Client: The target is crossover junction endodeoxyribonuclease RusA from Pseudomonas sp. RIT 411, and the binder is a nanobody.
Target sequence: MTEILLPWPPSNNTYYRRVGAKTLISEKGRQYTRVVTQLCVVAKLARRDGRLQVVITACPPDRRQRDLDNMLKGLLDALTHGGAWIDDSQIDDLRIVRGPVTAGGTVSIQIEEISA
Starting nanobody, numbered sequentially along the chain: DVQLVESGGGLVQPGGSLRLSCAASESNFASNIMAWYRQGPGEQRELVAVIWPNGATQYADSVKGRFTISRDNAKNMVYLLMSNLRPEDTAVYYCNRLDGGPWGQGTQVTVSS

Co-folded model of the target and the binder:
């Protein structure tokens, strides 16, 4: 089991930006992805080709109401680019839970290979 | 606008200890995620340890249990306490913000018999 701590991701609306009819990764999304990539390297998240269980504990920065999925697309994209896995289609078991309020916000990602 | 000065390196025998220091000049230091990196001979710079504003830490597996990163937000300092040093820890050590910025000169750590 591998655990990695990440900063609170930009919301999906901030991670991406619209340019006409196109949706692109914003500068804030690219910066977040660079940070995630470094943290993936430190955690030795080798791109394995097995099936994965991923548990995400989202610890928000304050008590504002937030939907858990509002950051999920950008977070998973950043982790994929950062090398946490080859493709997020490897994830057979994905769980996201709300954790305690933490100043600045954090996200904990637990990754485990699923035995066949 | 961040200037980083690393210090505390030196020559040490295997099993020895060193404490590295990083002085940062930025007034917003307390809000930055800070990190130590190292670059061995002929190697790419690699992330070694990370410390968050709230004091949470993460370490590369190769140093976990032997290195301790800490910070003093009042003094704008980051530290790396290195224990049980091994020859493979030989490198130039750098501190920086995790989200990037200009690099300092680094401090050389050499672990040799």
């Amino acid at each position: 089991m591998t655990e990695i701590l990440l900063p609170w991701p930009p919301s999906n609306n901030t991670y991406y930006r619209r340019v006409g009819a196109k949706t692109l990764i914003s500068e804030k999304g690219r910066q977040y992805t660079r940070v995630v990539t470094q943290l993936c390297v430190v955690a030795k998240l080798a791109r394995r080709d097995g099936r994965l269980q991923v548990v995400i504990t989202a610890c928000p920065p304050d008590r504002r109401q937030r939907d858990l999925d509002n950051m999920l697309k950008g977070l998973l994209d950043a982790l994929t680019h950062g090398g946490a896995w080859i493709d997020d289609s490897q994830i057979d078991d994905l769980r996201i839970v709300r954790g305690p309020v933490t100043a600045g916000g954090t996200v904990s990602i637990q990754i485990e290979e699923i035995s066949a | 606008d961040v200037q980083l000065v690393e210090s505390g390196g030196g020559l040490v025998q295997p099993g020895g200890s060193l404490r590295l220091s990083c002085a940062a000049s930025e007034s917003n230091f307390a809000s930055n995620i800070m990190a130590w990196y190292r670059q061995g001979p002929g190697e790419q710079r690699e992330l070694v340890a990370v410390i968050w504003p709230n004091g949470a830490t993460q370490y590369a597996d190769s140093v976990k249990g032997r290195f301790t990163i800490s910070r003093d937000n009042a003094k704008n300092m980051v530290y790396l306490l290195m224990s049980n040093l091994r020859p493979e820890d030989t490198a130039v050590y750098y501190c920086n913000r995790l989200d990037g910025g200009p690099w300092g000169q680094g401090t050389q750590v050499t672990v040799s018999s």

Consultant: Every structure and every outcome discussed here is a model's prediction; none of it has been measured in an experiment.

Client: The first design carries two mutations, isoleucine 33 to threonine in CDR1 and leucine 98 to tryptophan in CDR3. How does it fare against the starting nanobody?

Consultant: It comes out far behind in the prediction, so the start remains the best design so far. There, the binder's Ile33 rests against target Pro7, while Leu98 sits against target Val35 and Leu39 and its backbone hydrogen-bonds to target Gln38. With both mutations the model settles on no reliable placement, so no new contacts can be read. Threonine is smaller and more polar than isoleucine, and tryptophan is much bulkier than leucine; either could disturb these greasy contacts, and the pair doesn't say which does.

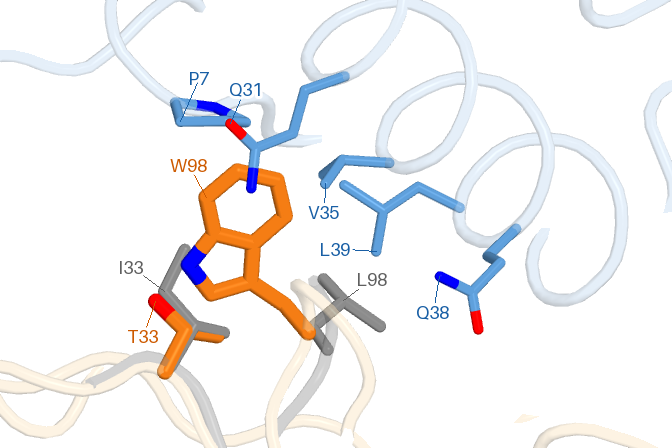
Binder mutations isoleucine 33 to threonine and leucine 98 to tryptophan near target Pro7, Gln31, Val35, Gln38 and Leu39, laid onto the earlier design's pose, with old side chains gray, new ones orange and target residues blue. Only one of the repeated predictions is pictured each time, with dashes for its possible hydrogen bonds; the discussion ignores those that don't recur across predictions.

Client: Next, three mutations on the starting nanobody: valine 50 to serine and asparagine 54 to serine, both in CDR2, plus leucine 98 to aspartate in CDR3. Does that help?

Consultant: No, it is expected to hurt badly, and the start is kept. Val50 only grazes target Leu39 and Asn54 only grazes target Thr102, whereas Leu98 has the fuller contact with Val35 and Leu39. Again the model gives no dependable pose. A likely factor is the charge that aspartate brings to a greasy spot, though the three changes are not separated.

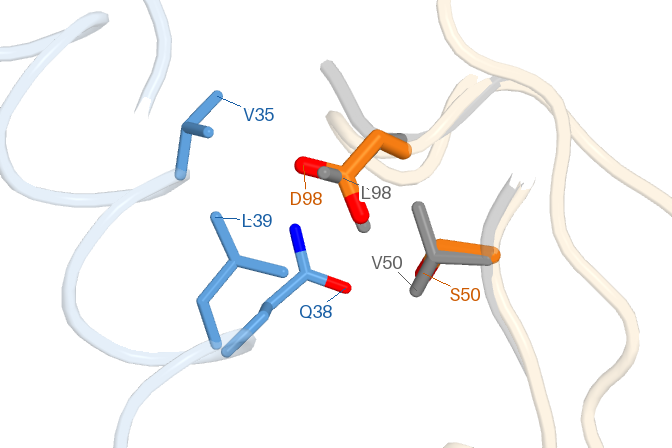
Binder mutations leucine 98 to aspartate and valine 50 to serine near target Val35, Gln38 and Leu39, laid onto the earlier design's pose.

Client: What about isoleucine 33 to leucine in CDR1, tyrosine 59 to arginine in CDR2 and leucine 98 to phenylalanine in CDR3, all together on the start?

Consultant: This design is also expected to be a much weaker binder, and nothing is carried forward. Before the change, Ile33 touches target Pro7, Tyr59 lightly brushes target Val42, and Leu98 holds its place by Val35, Gln38 and Leu39. Afterwards no trustworthy placement remains. Phenylalanine is still greasy but larger than leucine, and arginine adds a charge, so either might be to blame.

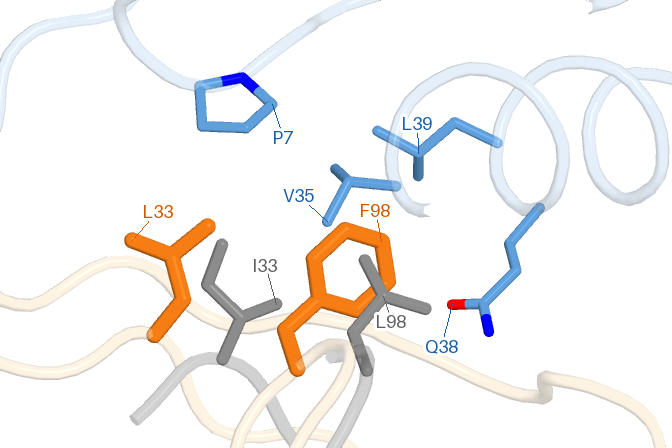
Binder mutations leucine 98 to phenylalanine and isoleucine 33 to leucine near target Pro7, Val35, Gln38 and Leu39.

Client: Suppose Leu98 is left alone. The starting nanobody takes tryptophan 52 to valine and tyrosine 59 to isoleucine in CDR2, and aspartate 99 to valine in CDR3.

Consultant: The prediction puts it far behind, and the start stands. Trp52 covers a broad patch of the target: Leu5, Leu6, Pro7 and Thr106. Tyr59 and Asp99 make only light contacts, with target Val42 and with target Gln31 and Val35. The model can't place the mutant reliably. Valine is probably too small to cover what tryptophan covers, but the other two mutations may contribute.

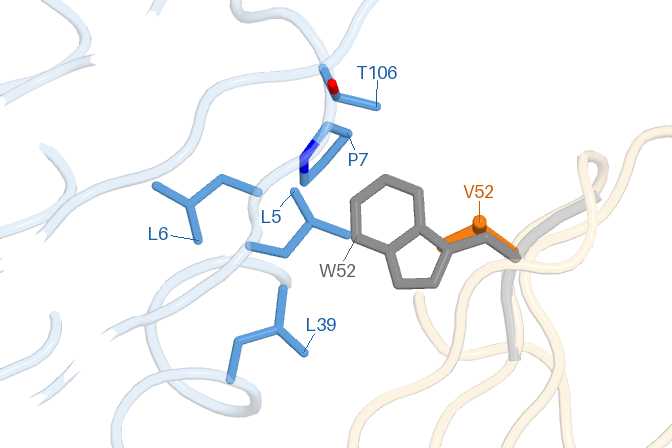
Binder mutation tryptophan 52 to valine near target Leu5, Leu6, Pro7, Leu39 and Thr106, laid onto the earlier design's pose.

Client: Here is a single mutation on the start: tryptophan 52 to arginine in CDR2.

Consultant: It comes out behind, though not as drastically as the designs before it, and the start is kept. Arg52 still lies against target Leu5 and its side chain hydrogen-bonds to that residue's backbone, but contact with Leu6, Pro7 and Thr106 is gone. Binder Gln58 picks up a contact with target Val42. The likely reading is that one hydrogen bond doesn't repay the lost greasy cover.

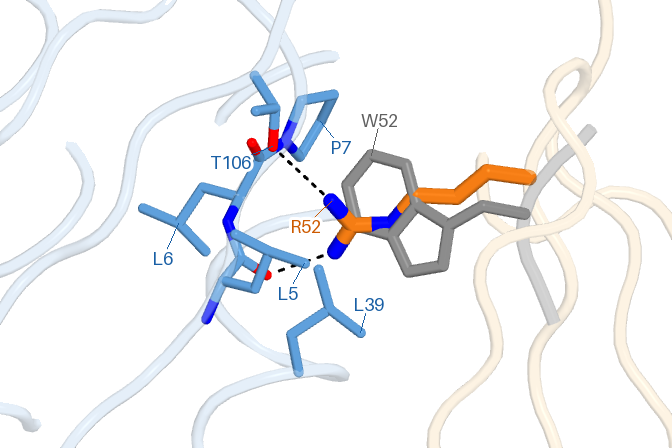
Binder mutation tryptophan 52 to arginine near target Leu5, Leu6, Pro7, Leu39 and Thr106.

Client: Now tryptophan 52 to tyrosine in CDR2 together with leucine 98 to tryptophan in CDR3, again on the start.

Consultant: That pair is expected to hurt a great deal, and the start stays in place. Trp52's patch on Leu5, Leu6, Pro7 and Thr106 and Leu98's contacts with Val35, Gln38 and Leu39 can't be traced in the mutant, because its pose is unreliable. Tyrosine keeps an aromatic ring at 52, so the bulk of tryptophan at 98 is one suspect, but this design alone can't settle it.

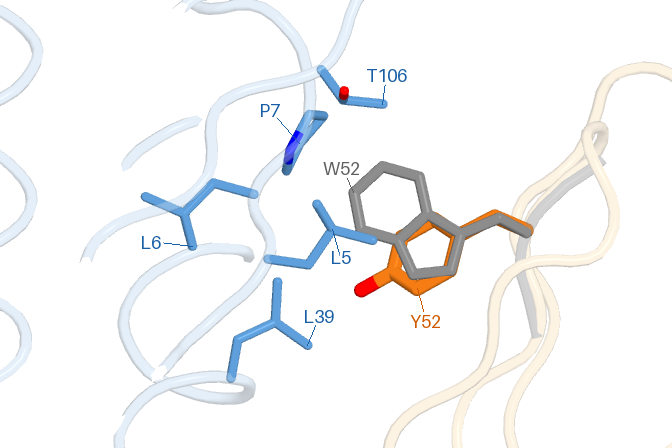
Binder mutation tryptophan 52 to tyrosine near target Leu5, Leu6, Pro7, Leu39 and Thr106, laid onto the earlier design's pose.

Client: And isoleucine 33 to tyrosine in CDR1 with tyrosine 59 to serine in CDR2, on the same start?

Consultant: It is expected to be a weaker binder, by a clear but not extreme margin, so the start remains. Tyr33 keeps the contact with target Pro7 and adds side-chain hydrogen bonds to the backbone of target Gly104 and Gly105. Ser59 still only brushes Val42, and Trp52 loses its contact with Thr106. On balance the listed contacts don't explain the drop, and the two mutations aren't separated.

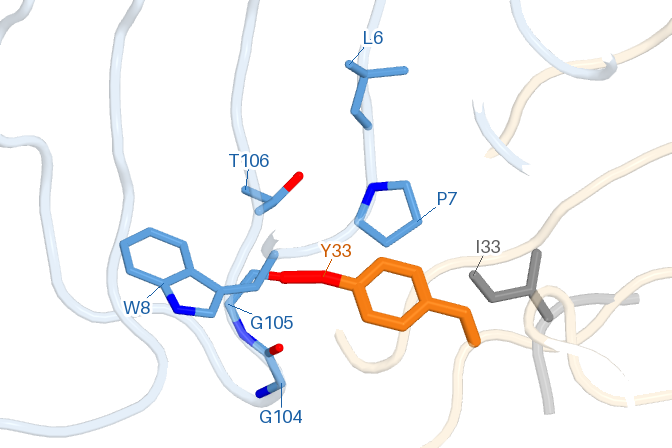
Binder mutation isoleucine 33 to tyrosine near target Leu6, Pro7, Trp8, Gly104, Gly105 and Thr106.

Client: Then tryptophan 52 to tyrosine by itself, on the start.

Consultant: This one is predicted to bind about as well as the start, which stays the best design so far. Tyr52 touches the same four target residues, Leu5, Leu6, Pro7 and Thr106, and its side chain also hydrogen-bonds to the backbone of Leu5. One aromatic ring seems able to stand in for another here. It also suggests that the earlier pairing with tryptophan 98 failed because of that second mutation, or the combination.

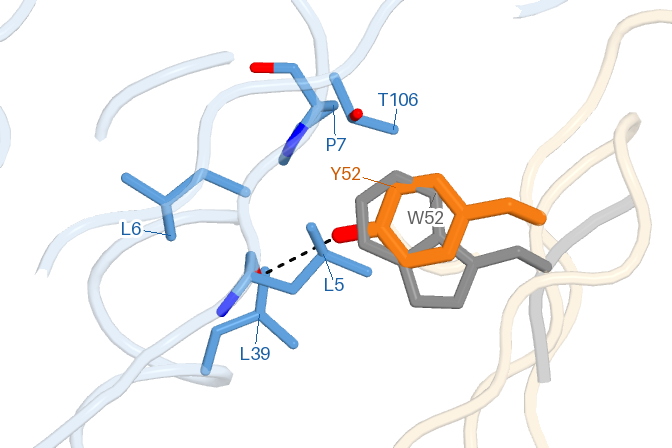
Binder mutation tryptophan 52 to tyrosine near target Leu5, Leu6, Pro7, Leu39 and Thr106.

Client: Three on the start this time: tryptophan 52 to phenylalanine and tyrosine 59 to tryptophan in CDR2, and leucine 98 to histidine in CDR3.

Consultant: The design falls far behind in the prediction, and the start is retained. Trp52 and Leu98 hold the main contacts being altered, while Tyr59 just skims target Val42. The mutant has no reliable pose to compare. Histidine is more polar than leucine and may suit the greasy surface at Val35 and Leu39 poorly, yet the blame can't be assigned among the three.

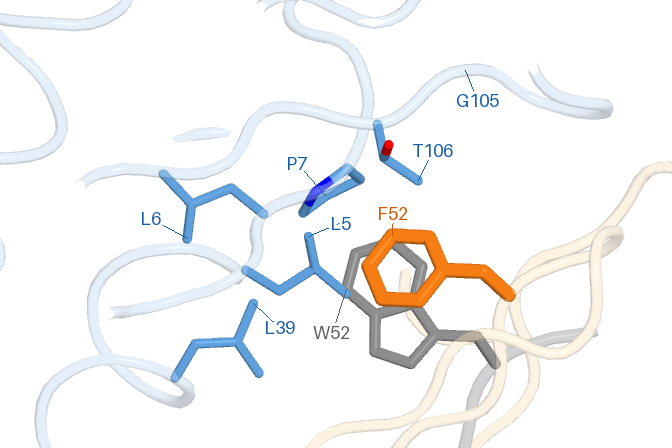
Binder mutation tryptophan 52 to phenylalanine near target Leu5, Leu6, Pro7, Leu39, Gly105 and Thr106.

Client: How about only tryptophan 52 to isoleucine, still on the start?

Consultant: That single mutation is expected to hurt severely, so the start is unchanged. The model no longer finds a dependable placement, and Trp52's contacts with Leu5, Leu6, Pro7 and Thr106 can't be followed. Isoleucine is greasy but smaller and not aromatic, which suggests that grease alone isn't enough at this CDR2 position.

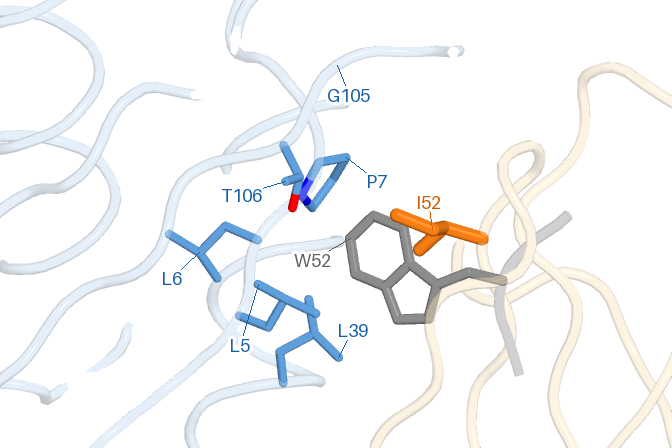
Binder mutation tryptophan 52 to isoleucine near target Leu5, Leu6, Pro7, Leu39, Gly105 and Thr106.

Client: Try isoleucine 33 to leucine in CDR1, alone, on the start.

Consultant: It comes out ahead, and leucine 33 is carried forward in the new best design so far. The contact reads the same before and after: the side chain rests against target Pro7. Leucine is equally greasy but differently branched, which may fit slightly differently, though the contacts themselves don't show why it gains. The result also points away from this mutation as the sole cause of trouble in the earlier trio with arginine 59 and phenylalanine 98.

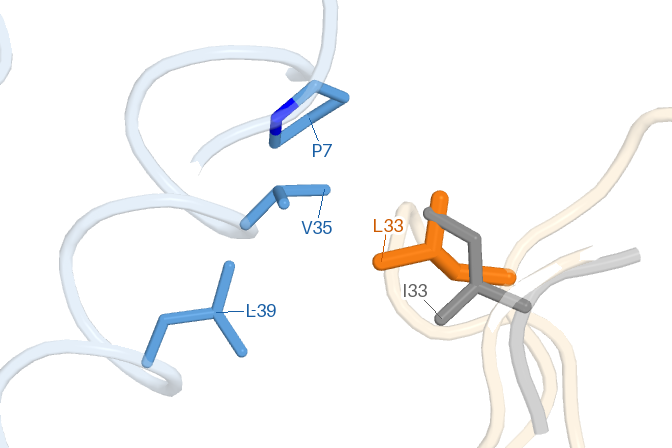
Binder mutation isoleucine 33 to leucine near target Pro7, Val35 and Leu39.

Client: On that leucine 33 design, three mutations: tryptophan 52 to phenylalanine and asparagine 54 to serine in CDR2, and aspartate 99 to alanine in CDR3.

Consultant: Together they are expected to help, and all three are carried forward. Phe52 touches target Leu5, Leu6 and Pro7 as Trp52 did, plus Thr106. Ser54 grazes Thr102 and Ala103, where Asn54 had no steady contact. At 99, the backbone hydrogen bond moves from target Arg34 to Gln31, and alanine now lies against Arg34 and Val35. Gln58's side chain gains a hydrogen bond to Leu5's backbone and Tyr37 now packs against Gln38, but Leu98's backbone bond to Gln38 is lost. Removing aspartate's charge beside greasy Val35 may help; no single mutation can be credited.

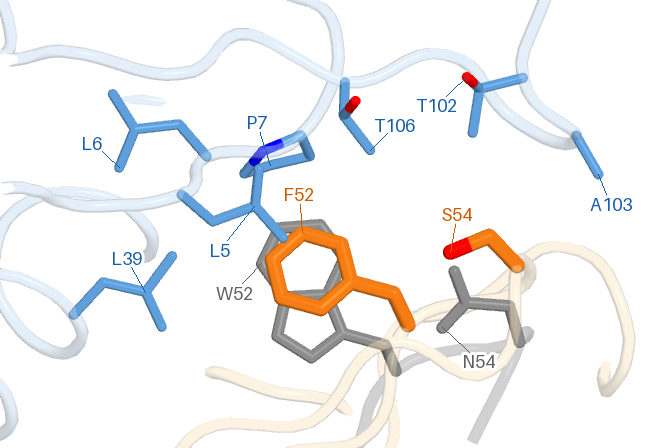
Binder mutations tryptophan 52 to phenylalanine and asparagine 54 to serine near target Leu5, Leu6, Pro7, Leu39, Thr102, Ala103 and Thr106.

Client: From this new best, phenylalanine 52 to leucine in CDR2.

Consultant: The prediction drops it far behind, so phenylalanine 52 stays. Leu52 only skims the four target residues that Phe52 covers, Leu5, Leu6, Pro7 and Thr106. Ala99 also loses its contacts with Gln31, Arg34 and Val35, although Leu98 regains its backbone hydrogen bond to Gln38. The loss of the aromatic ring is the likeliest reason, since leucine is just as greasy.

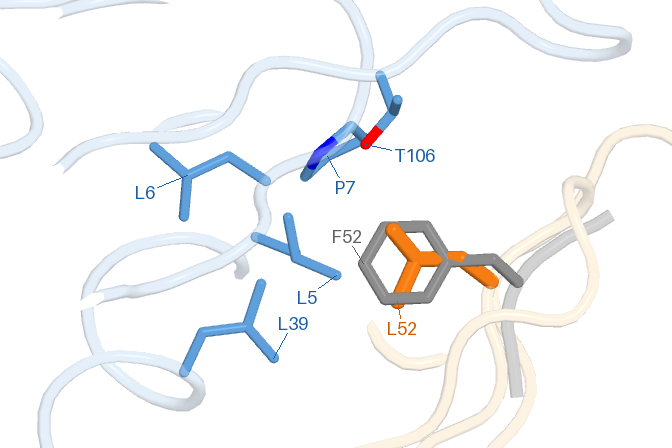
Binder mutation phenylalanine 52 to leucine near target Leu5, Leu6, Pro7, Leu39 and Thr106.

Client: Two neighbors in CDR1 next: asparagine 32 to aspartate and leucine 33 to phenylalanine, on the best design so far.

Consultant: The pair is expected to make a much weaker binder, and neither is kept. Residue 32 has no steady target contact before or after, and Phe33 still reaches target Pro7. The losses are elsewhere: Phe52 lets go of Pro7, and Ala99 no longer lies against Arg34 and Val35. Phenylalanine's extra size may crowd Phe52 at Pro7, but aspartate's new charge could matter too.

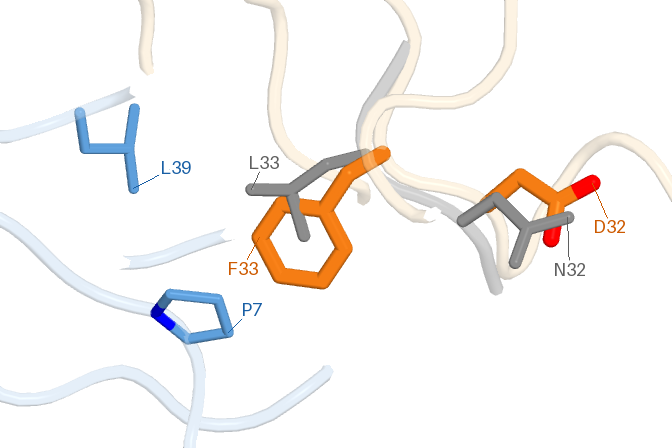
Binder mutations leucine 33 to phenylalanine and asparagine 32 to aspartate near target Pro7 and Leu39.

Client: Staying with the best design so far, proline 53 to isoleucine and glutamine 58 to isoleucine, both in CDR2.

Consultant: This design comes out ahead, and both isoleucines are carried forward. Ile53 sits firmly against target Gly104, where Pro53 only grazed Ala103 and Gly104. Ile58 gives up Gln58's hydrogen bond to Leu5's backbone for light contact with Leu5, Leu39 and Val42. In CDR3, Leu98's backbone bond to Gln38 returns, and Ala99's backbone bond shifts from Gln31 to Arg34 as its packing on Arg34 and Val35 goes. Greasier side chains plausibly suit these surfaces, but the two aren't tested apart.

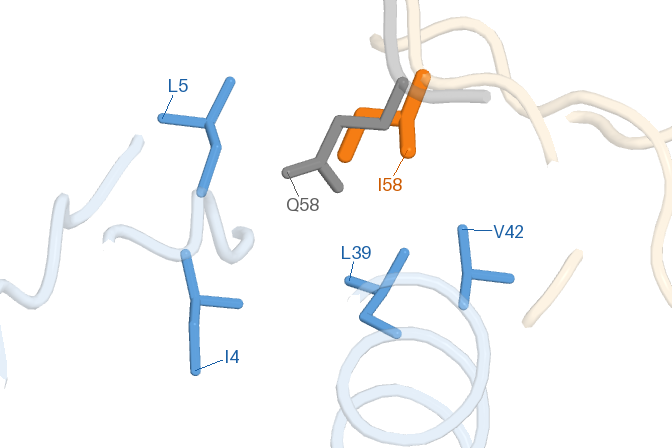
Binder mutation glutamine 58 to isoleucine near target Ile4, Leu5, Leu39 and Val42.

Client: Then serine 54 to arginine in CDR2, alone, on that design.

Consultant: It is expected to hurt a lot, and serine 54 is retained. Ser54 merely brushes target Thr102 and Ala103; Arg54 gains a fuller contact with Ala103, but neighboring Ile53 loses its hold on Gly104. A long, charged side chain is probably too much for this small site.

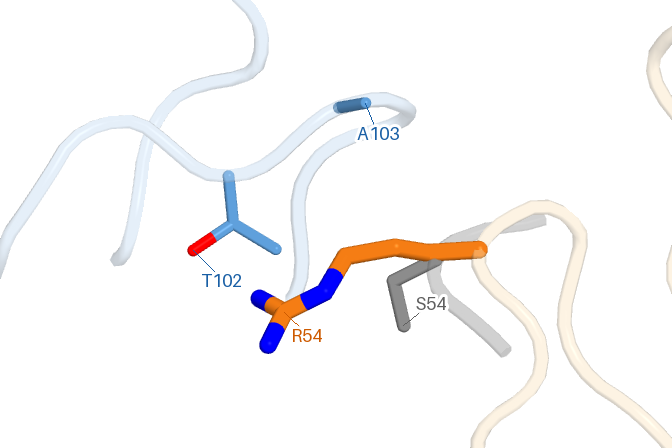
Binder mutation serine 54 to arginine near target Thr102 and Ala103.

Client: Now CDR3: glycine 100 to tryptophan and glycine 101 to threonine, on the best design so far.

Consultant: The result is a much weaker predicted binder, and both glycines stay. Neither glycine has a steady target contact. Trp100 gains one with target Gln31, Thr101 gains none, and Ala99 loses its backbone hydrogen bond to Arg34. Added bulk may disturb the loop next to residue 99, though the design doesn't show which mutation matters more.

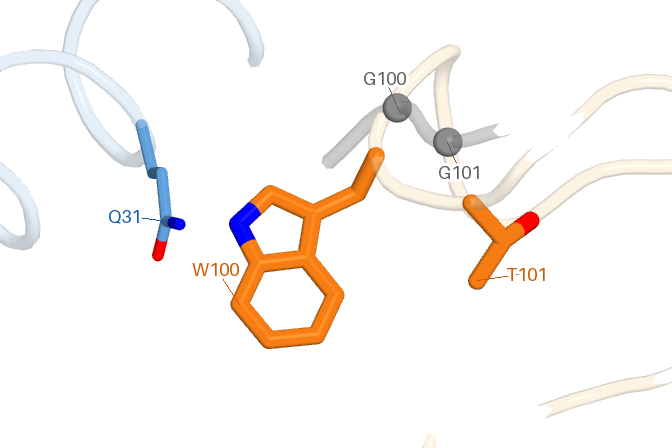
Binder mutations glycine 100 to tryptophan and glycine 101 to threonine near target Gln31.

Client: And in CDR1, asparagine 28 to threonine with alanine 30 to serine?

Consultant: They make practically no difference in the prediction, so the best design so far is not replaced. Neither position has a steady target contact before or after. Nearby, Asn32 gains side-chain hydrogen bonds to the backbone of target Gly104 and Gly105 and a contact with Gly104, while Ile53 loses its own contact with Gly104. These shifts may roughly cancel.

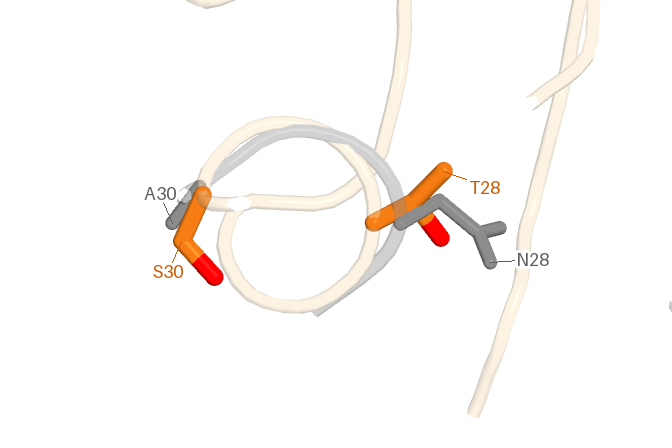
Binder mutations asparagine 28 to threonine and alanine 30 to serine, with no target residue close enough to be drawn.

Client: Which design is the overall best, then?

Consultant: It is the one with leucine 33, phenylalanine 52, isoleucine 53, serine 54, isoleucine 58 and alanine 99, and it is expected to be a much stronger binder than the start.
Final sequence: DVQLVESGGGLVQPGGSLRLSCAASESNFASNLMAWYRQGPGEQRELVAVIFISGATIYADSVKGRFTISRDNAKNMVYLLMSNLRPEDTAVYYCNRLAGGPWGQGTQVTVSS

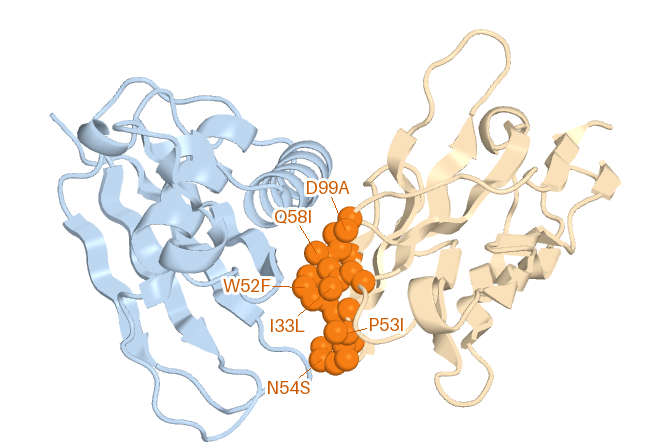
The whole final complex, target pale blue and binder pale orange, with the side chains that differ from the start as orange spheres.

Client: So what does this target want from a binder?

Consultant: The predictions favor a greasy surface with an aromatic ring at its center. That ring belongs at position 52, over target Leu5, Leu6, Pro7 and Thr106. Tyrosine matches tryptophan there, and phenylalanine does well in the winning trio, while isoleucine, leucine and arginine each fall behind on their own.

Position 33 favors leucine against Pro7. Threonine, tyrosine and phenylalanine all sit in losing designs, but always with a partner mutation, so the case against them is softer. Leucine 98 is best left alone, against Val35, Gln38 and Leu39: tryptophan, phenylalanine, histidine and aspartate there all belong to designs that lose heavily, though none is tested singly.

Around the edge, isoleucine at 53 and 58 is favored as a pair. Position 54 should stay small, since arginine alone costs a lot. Alanine at 99 belongs to a winning trio and valine to a losing one, so small looks safer than bulky, with real doubt. Glycines 100 and 101 are better not enlarged together.

The framework also contributes. In the final model, Tyr37 hydrogen-bonds to target Gln38, Leu47 lies against Gln38 and Val42, and Asp61 forms a salt bridge with Lys44. No design alters these three, so keeping them is a sensible default, not a tested lesson. Above all, avoid trading the ring at 52 for a smaller greasy chain or a charge, and don't count a new contact as a gain until you see what its neighbors lose.